# Fitting a nanobody to DNA polymerase III subunit chi

On the surface of DNA polymerase III subunit chi, loops and neighboring helices form a patch of aromatic, aliphatic and polar side chains mixed with exposed backbone. A 116-residue nanobody covers this patch with its three binding loops (CDRs) and part of its framework.

Target sequence: MTRVTFYVLAQGAVSDRHQFACRLTEKAVNQGSKVMIATNDASETKVLDELLWQFRAESFVPHHTYGDTLESPVLLSHDGDDIQQHDLLINLRRNIPGAFSRFARLVEIVIQDPADKQLSRKHFTYFKERGYEIETHNIG

Starting nanobody: QLQLVESGGGLVQAGGSMRLSCAASGSIDFYISGWHRQAPGKQRELVAAIEGDRTYYDDSVKGRFTISRDNTKNTVYLQMNSLKVEDTAVYYCARGYYYGSWRIYWGQGTQVTVSS

All structures and binding effects here are computed, not measured. Numbering is sequential along each chain and follows no antibody scheme. Each mutant is built on and compared with the baseline, the best design so far.

## R95Y

Binder Arg95, in CDR3, only grazes target Phe60. Predicted binding strength for the R95Y mutant is far lower than for the baseline. The mutant has no reliable modelled pose, so contacts cannot explain the loss.

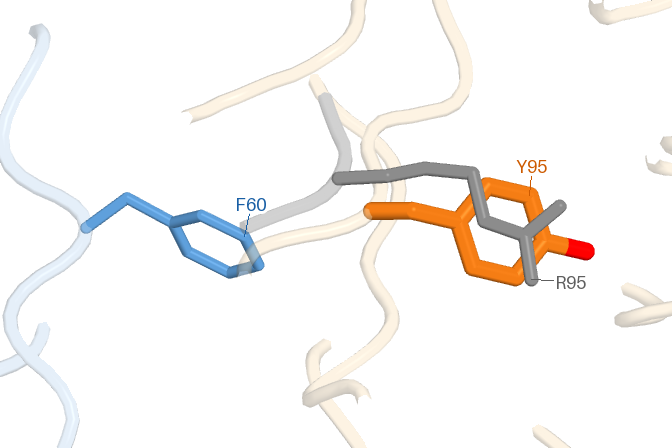
R95Y beside target Phe60, with the old side chain gray, the new one orange and the target blue. Here and below, any dashes link polar atoms that lie close in one sampled model; some don't hold up in repeat predictions, and the text doesn't count them.

## I32E, R54S, R95M and W102V

Binder Ile32 rests against target Trp53 and Phe60, while Arg54 forms a salt bridge with target Asp49 and a hydrogen bond to the His63 backbone. Arg95 grazes target Phe60, and Trp102 covers target Val29 and Pro62.

Together, these substitutions are predicted to reduce affinity sharply, and no dependable pose emerges. Placing a charge against aromatic rings and removing a salt bridge could both be costly, but no single substitution can be blamed.

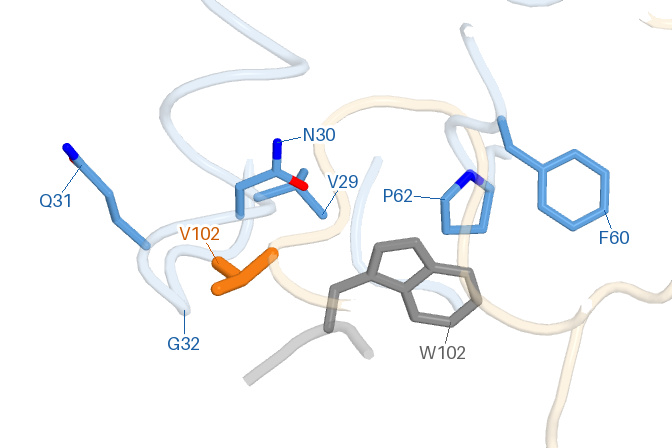
W102V, overlaid on the baseline pose, near target Val29, Phe60 and Pro62.

## I32R, E51H, Y98G and G100R

Along with Ile32, this mutant replaces binder Glu51, which meets target Pro62 and hydrogen-bonds to the His63 backbone. It also changes Tyr98, which bonds to the backbone of target Gly32, and Gly100, which skims that same residue.

The combination greatly weakens predicted binding. Its placement is uncertain, so lost hydrogen bonds and a charge beside nonpolar surface are only possible causes.

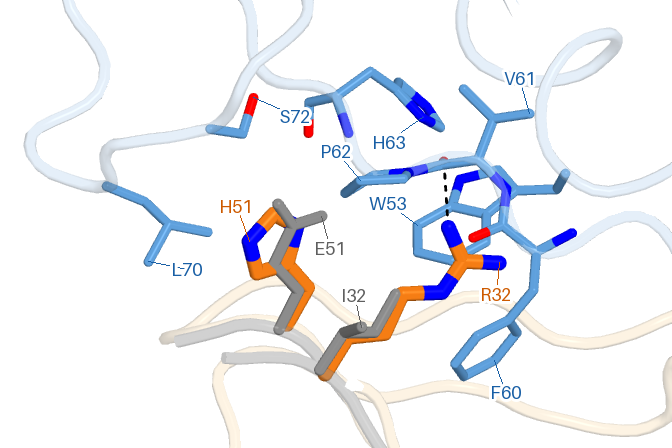
E51H and I32R near target Trp53, Phe60, Pro62 and His63.

## I104W

Binder Ile104, in CDR3, lies against target Phe60. With I104W, the nanobody is expected to grip the target far worse. There is no trustworthy pose to inspect, but tryptophan's double ring may be too large for this space.

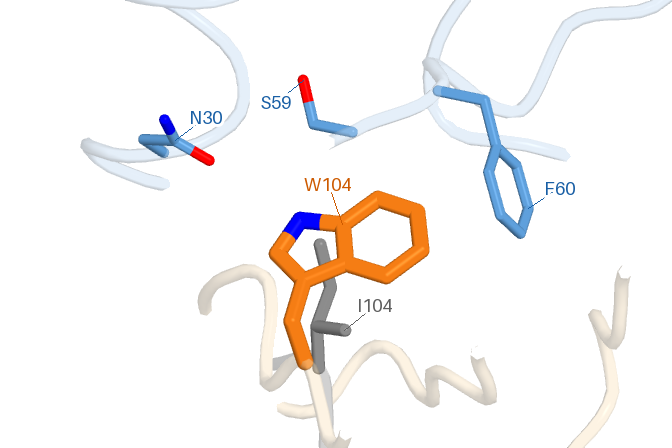
I104W with target Asn30, Ser59 and Phe60.

## G96A

Binder Gly96, also in CDR3, makes marginal contact with target Phe60. The G96A substitution seems to hurt predicted binding.

Ala96 brushes target Phe60 and Pro62, while binder Ile32 gains contact with Pro62 and Trp102 with target Ser72. These gains do not explain the decline. The loop may depend on glycine's backbone freedom.

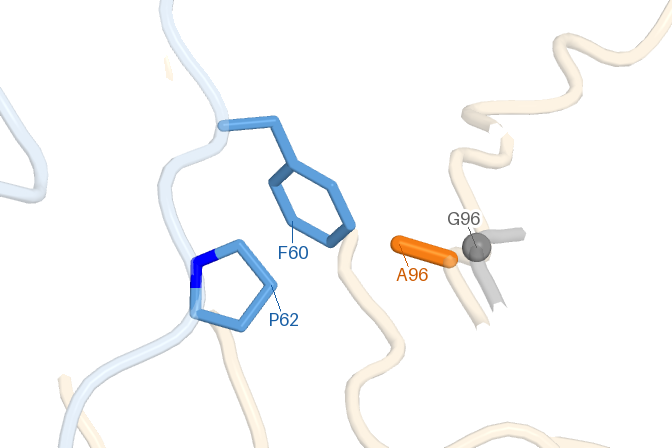
G96A beside target Phe60 and Pro62.

## S33I

Binder Ser33, in CDR1, sits just within reach of target Phe60. Computed binding after S33I is far worse than the baseline's, with no well-defined pose. A branched, nonpolar side chain may fit poorly where a small polar one sits.

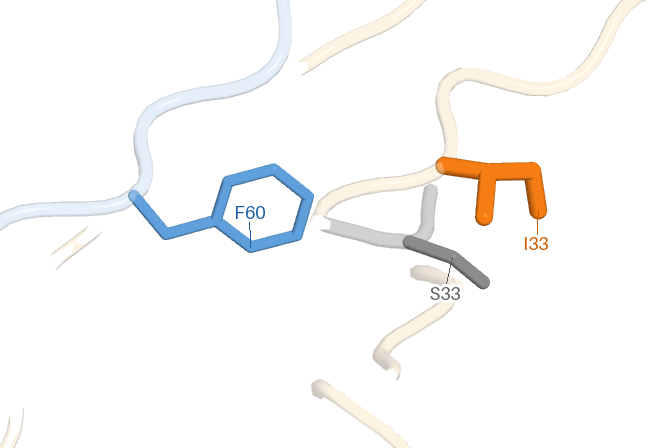
S33I next to target Phe60.

## I32W

This substitution changes only binder Ile32, the CDR1 residue against target Trp53 and Phe60. Modelled binding strength for I32W is much lower than for the baseline. The complex is too uncertain to read, though a large, rigid ring could crowd the target's own aromatics.

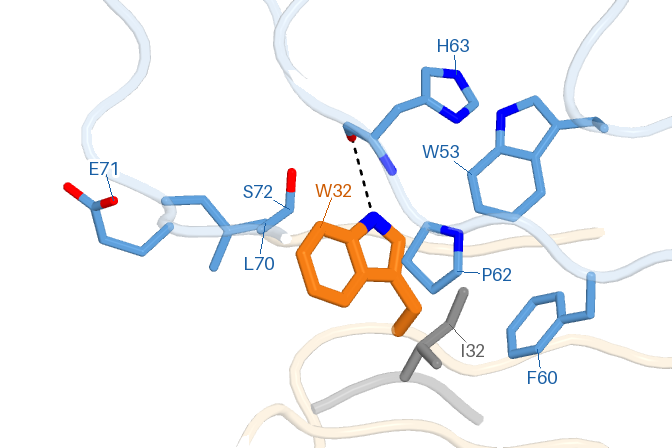
I32W among target Trp53, Phe60, Pro62 and His63.

## E51D

Binder Glu51 reaches from CDR2 to target Pro62 and the His63 backbone. E51D keeps the charge on a shorter side chain and is predicted to reduce affinity.

Asp51 loses the hydrogen bond and the Pro62 contact, and scarcely reaches His63. Elsewhere, binder Ile32 picks up Pro62 and Arg54 gains a salt bridge with target Asp68. Those gains apparently cannot replace glutamate's reach.

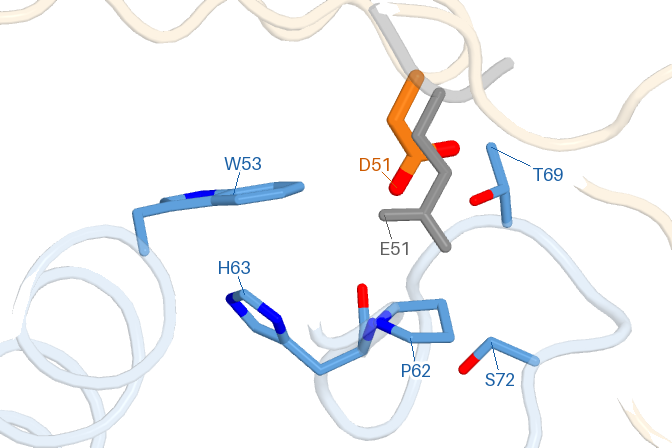
E51D with target Trp53, Pro62 and His63.

## Y31W

Binder Tyr31, in CDR1, leans on target Glu71. Y31W has essentially no effect on predicted binding. Trp31 spreads across target Glu71, Ser72 and Pro73, which suggests that extra coverage of this loop is worth little. The starting design remains the baseline.

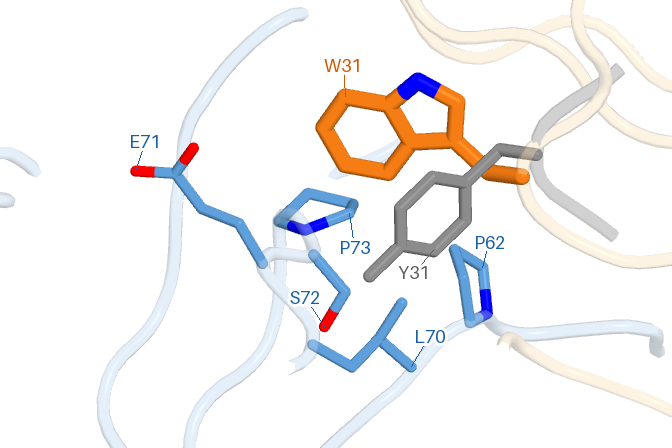
Y31W alongside target Glu71, Ser72 and Pro73.

## I32L

Here binder Ile32, against target Trp53 and Phe60, becomes its isomer leucine. With I32L, the nanobody is predicted to grip the target better, and this mutant becomes the baseline.

Leu32 keeps both aromatic contacts and adds target Pro62, while binder Tyr31 gains target Leu70. Leucine branches farther from the backbone, which probably lets it fit this nonpolar surface without tryptophan's bulk.

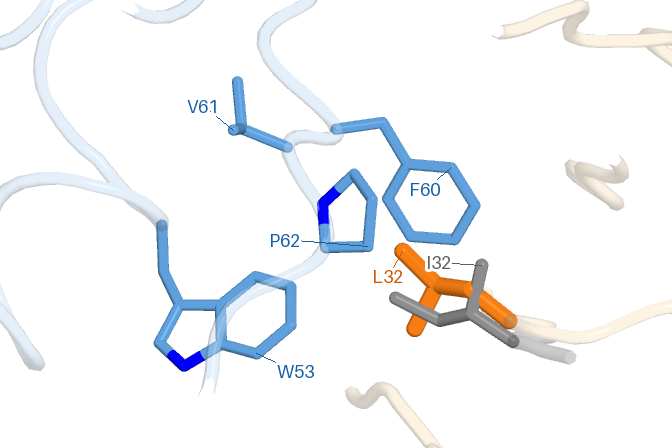
I32L with target Trp53, Phe60, Val61 and Pro62.

## G96R

Binder Gly96 still only skims target Phe60. In the prediction, G96R seems to hurt.

Arg96 hydrogen-bonds to target Asn30 and the Phe60 backbone and lies against Phe60 and Pro62. Binder Ala49 and Trp102 also gain contacts, but Tyr31 loses target Leu70 and a bond to the Ser72 backbone, and Tyr98 loses target Pro73. Since alanine also fares worse here, glycine may support a loop shape that matters more than added contacts.

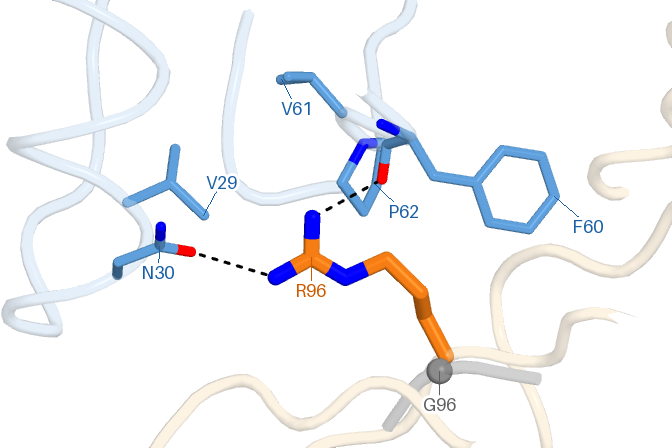
G96R near target Asn30, Phe60 and Pro62.

## A94S

Binder Ala94, at the base of CDR3, touches target Phe60. Predicted binding after A94S is better than the baseline's, so it is carried forward with I32L.

Ser94 keeps the Phe60 contact. In the binder framework, His36 now meets target Glu58 and hydrogen-bonds to its backbone, and Glu45 reaches target Ala57. Binder Tyr31 gives up target Pro62, Leu70 and a bond to the Glu71 backbone. The added hydroxyl may act indirectly, settling the framework closer to the target.

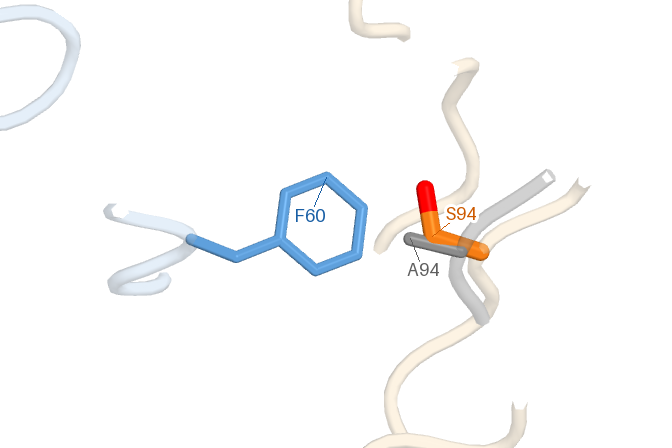
A94S beside target Phe60.

## S33D

Binder Ser33 has only glancing contact with target Phe60. Computed binding strength for S33D seems level with the baseline, which stays unchanged.

Asp33 is just as peripheral. Binder Tyr98 gains target Lys34, while Leu46 loses target Trp53. The position appears to accept a short polar side chain more readily than isoleucine.

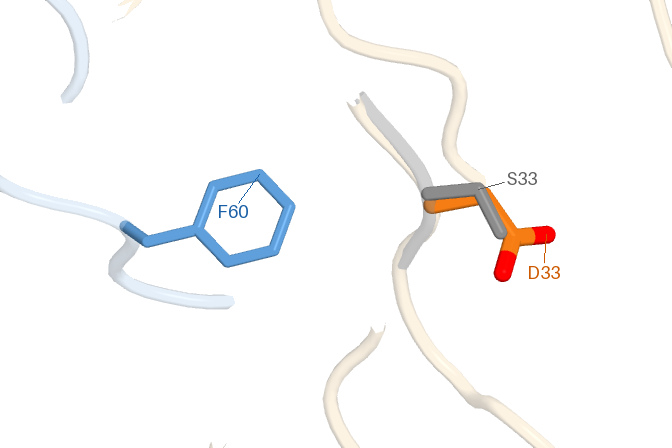
S33D next to target Phe60.

## S33D, Y97L, W102Y and I104V

S33D now accompanies three CDR3 substitutions. Binder Tyr97 has no lasting target contact, and Ile104 rests on target Phe60. Trp102 lies against target Val29, Phe60 and Pro62, makes a backbone-to-backbone hydrogen bond with Val29 and also bonds to the Phe60 backbone.

This set is predicted to enhance affinity, and all four substitutions are kept. Tyr102 and Val104 retain their predecessors' contacts, Asp33 stays marginal and Leu97 makes no steady contact, so the contacts do not explain the gain. Smaller side chains may fit more comfortably around Phe60. S33D alone is neutral, and the other contributions cannot be separated.

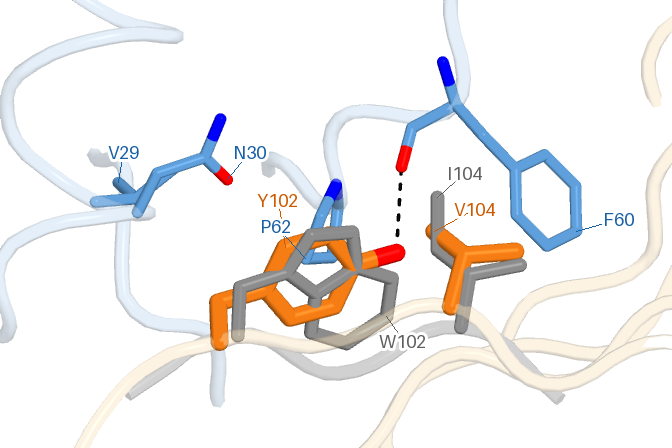
W102Y and I104V with target Val29, Asn30, Phe60 and Pro62.

## G34A, A49G, G52F and Y102R

Binder Gly34 in CDR1 and Gly52 in CDR2 lightly brush target Phe60 and Leu70, respectively. Ala49 touches target Trp53, and Tyr102 engages target Val29, Phe60 and Pro62.

Together, these substitutions severely weaken predicted binding and leave no credible pose. Filling the space beside the glycines, trimming Ala49 or losing the aromatic ring could each contribute.

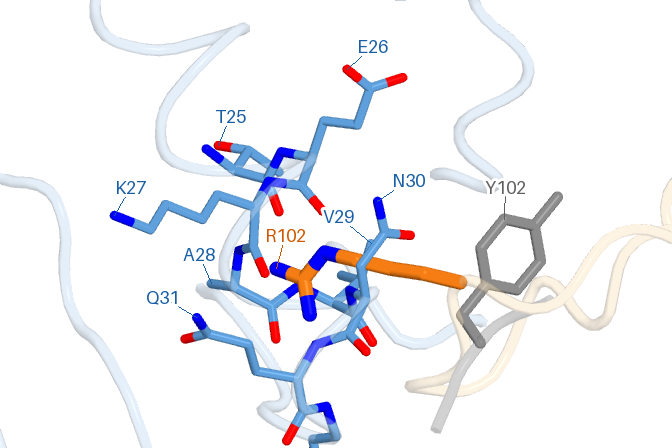
Y102R, overlaid on the baseline pose, near target residues Thr25 through Gly32.

## The resulting design

The best design carries I32L, S33D, A94S, Y97L, W102Y and I104V. It is predicted to bind far better than the starting nanobody, and its interface is modelled with confidence.

Final sequence: QLQLVESGGGLVQAGGSMRLSCAASGSIDFYLDGWHRQAPGKQRELVAAIEGDRTYYDDSVKGRFTISRDNTKNTVYLQMNSLKVEDTAVYYCSRGLYYGSYRVYWGQGTQVTVSS

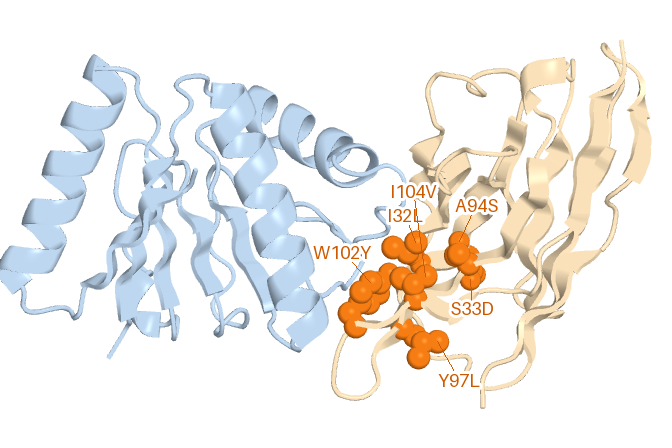
The final complex, with the target pale blue, the binder pale orange and the substituted side chains as orange spheres.

## What this target wants from a binder

The predictions favor a close fit around target Phe60, Trp53 and Pro62. On the binder, that means leucine at 32, a small serine at 94, and an aromatic residue at 102 with a compact aliphatic one at 104. The support for Tyr102 and Val104 comes only from a combined mutant.

Polar contacts surround this center. Binder Glu51 has the length to reach the target's His63 backbone, Arg54 pairs with target Asp49, and the backbone at 102 bonds to target Val29. The framework takes part too, with His36 and Arg44 engaging target Glu58 and Leu46 covering target Trp53 and Phe60.

The predictions also favor keeping binder Arg95 and Gly96, and avoiding tryptophan at 32 or 104, isoleucine at 33 and aspartate at 51. Near target Phe60, modest changes of shape fare better than large additions of bulk, even when that bulk brings new contacts.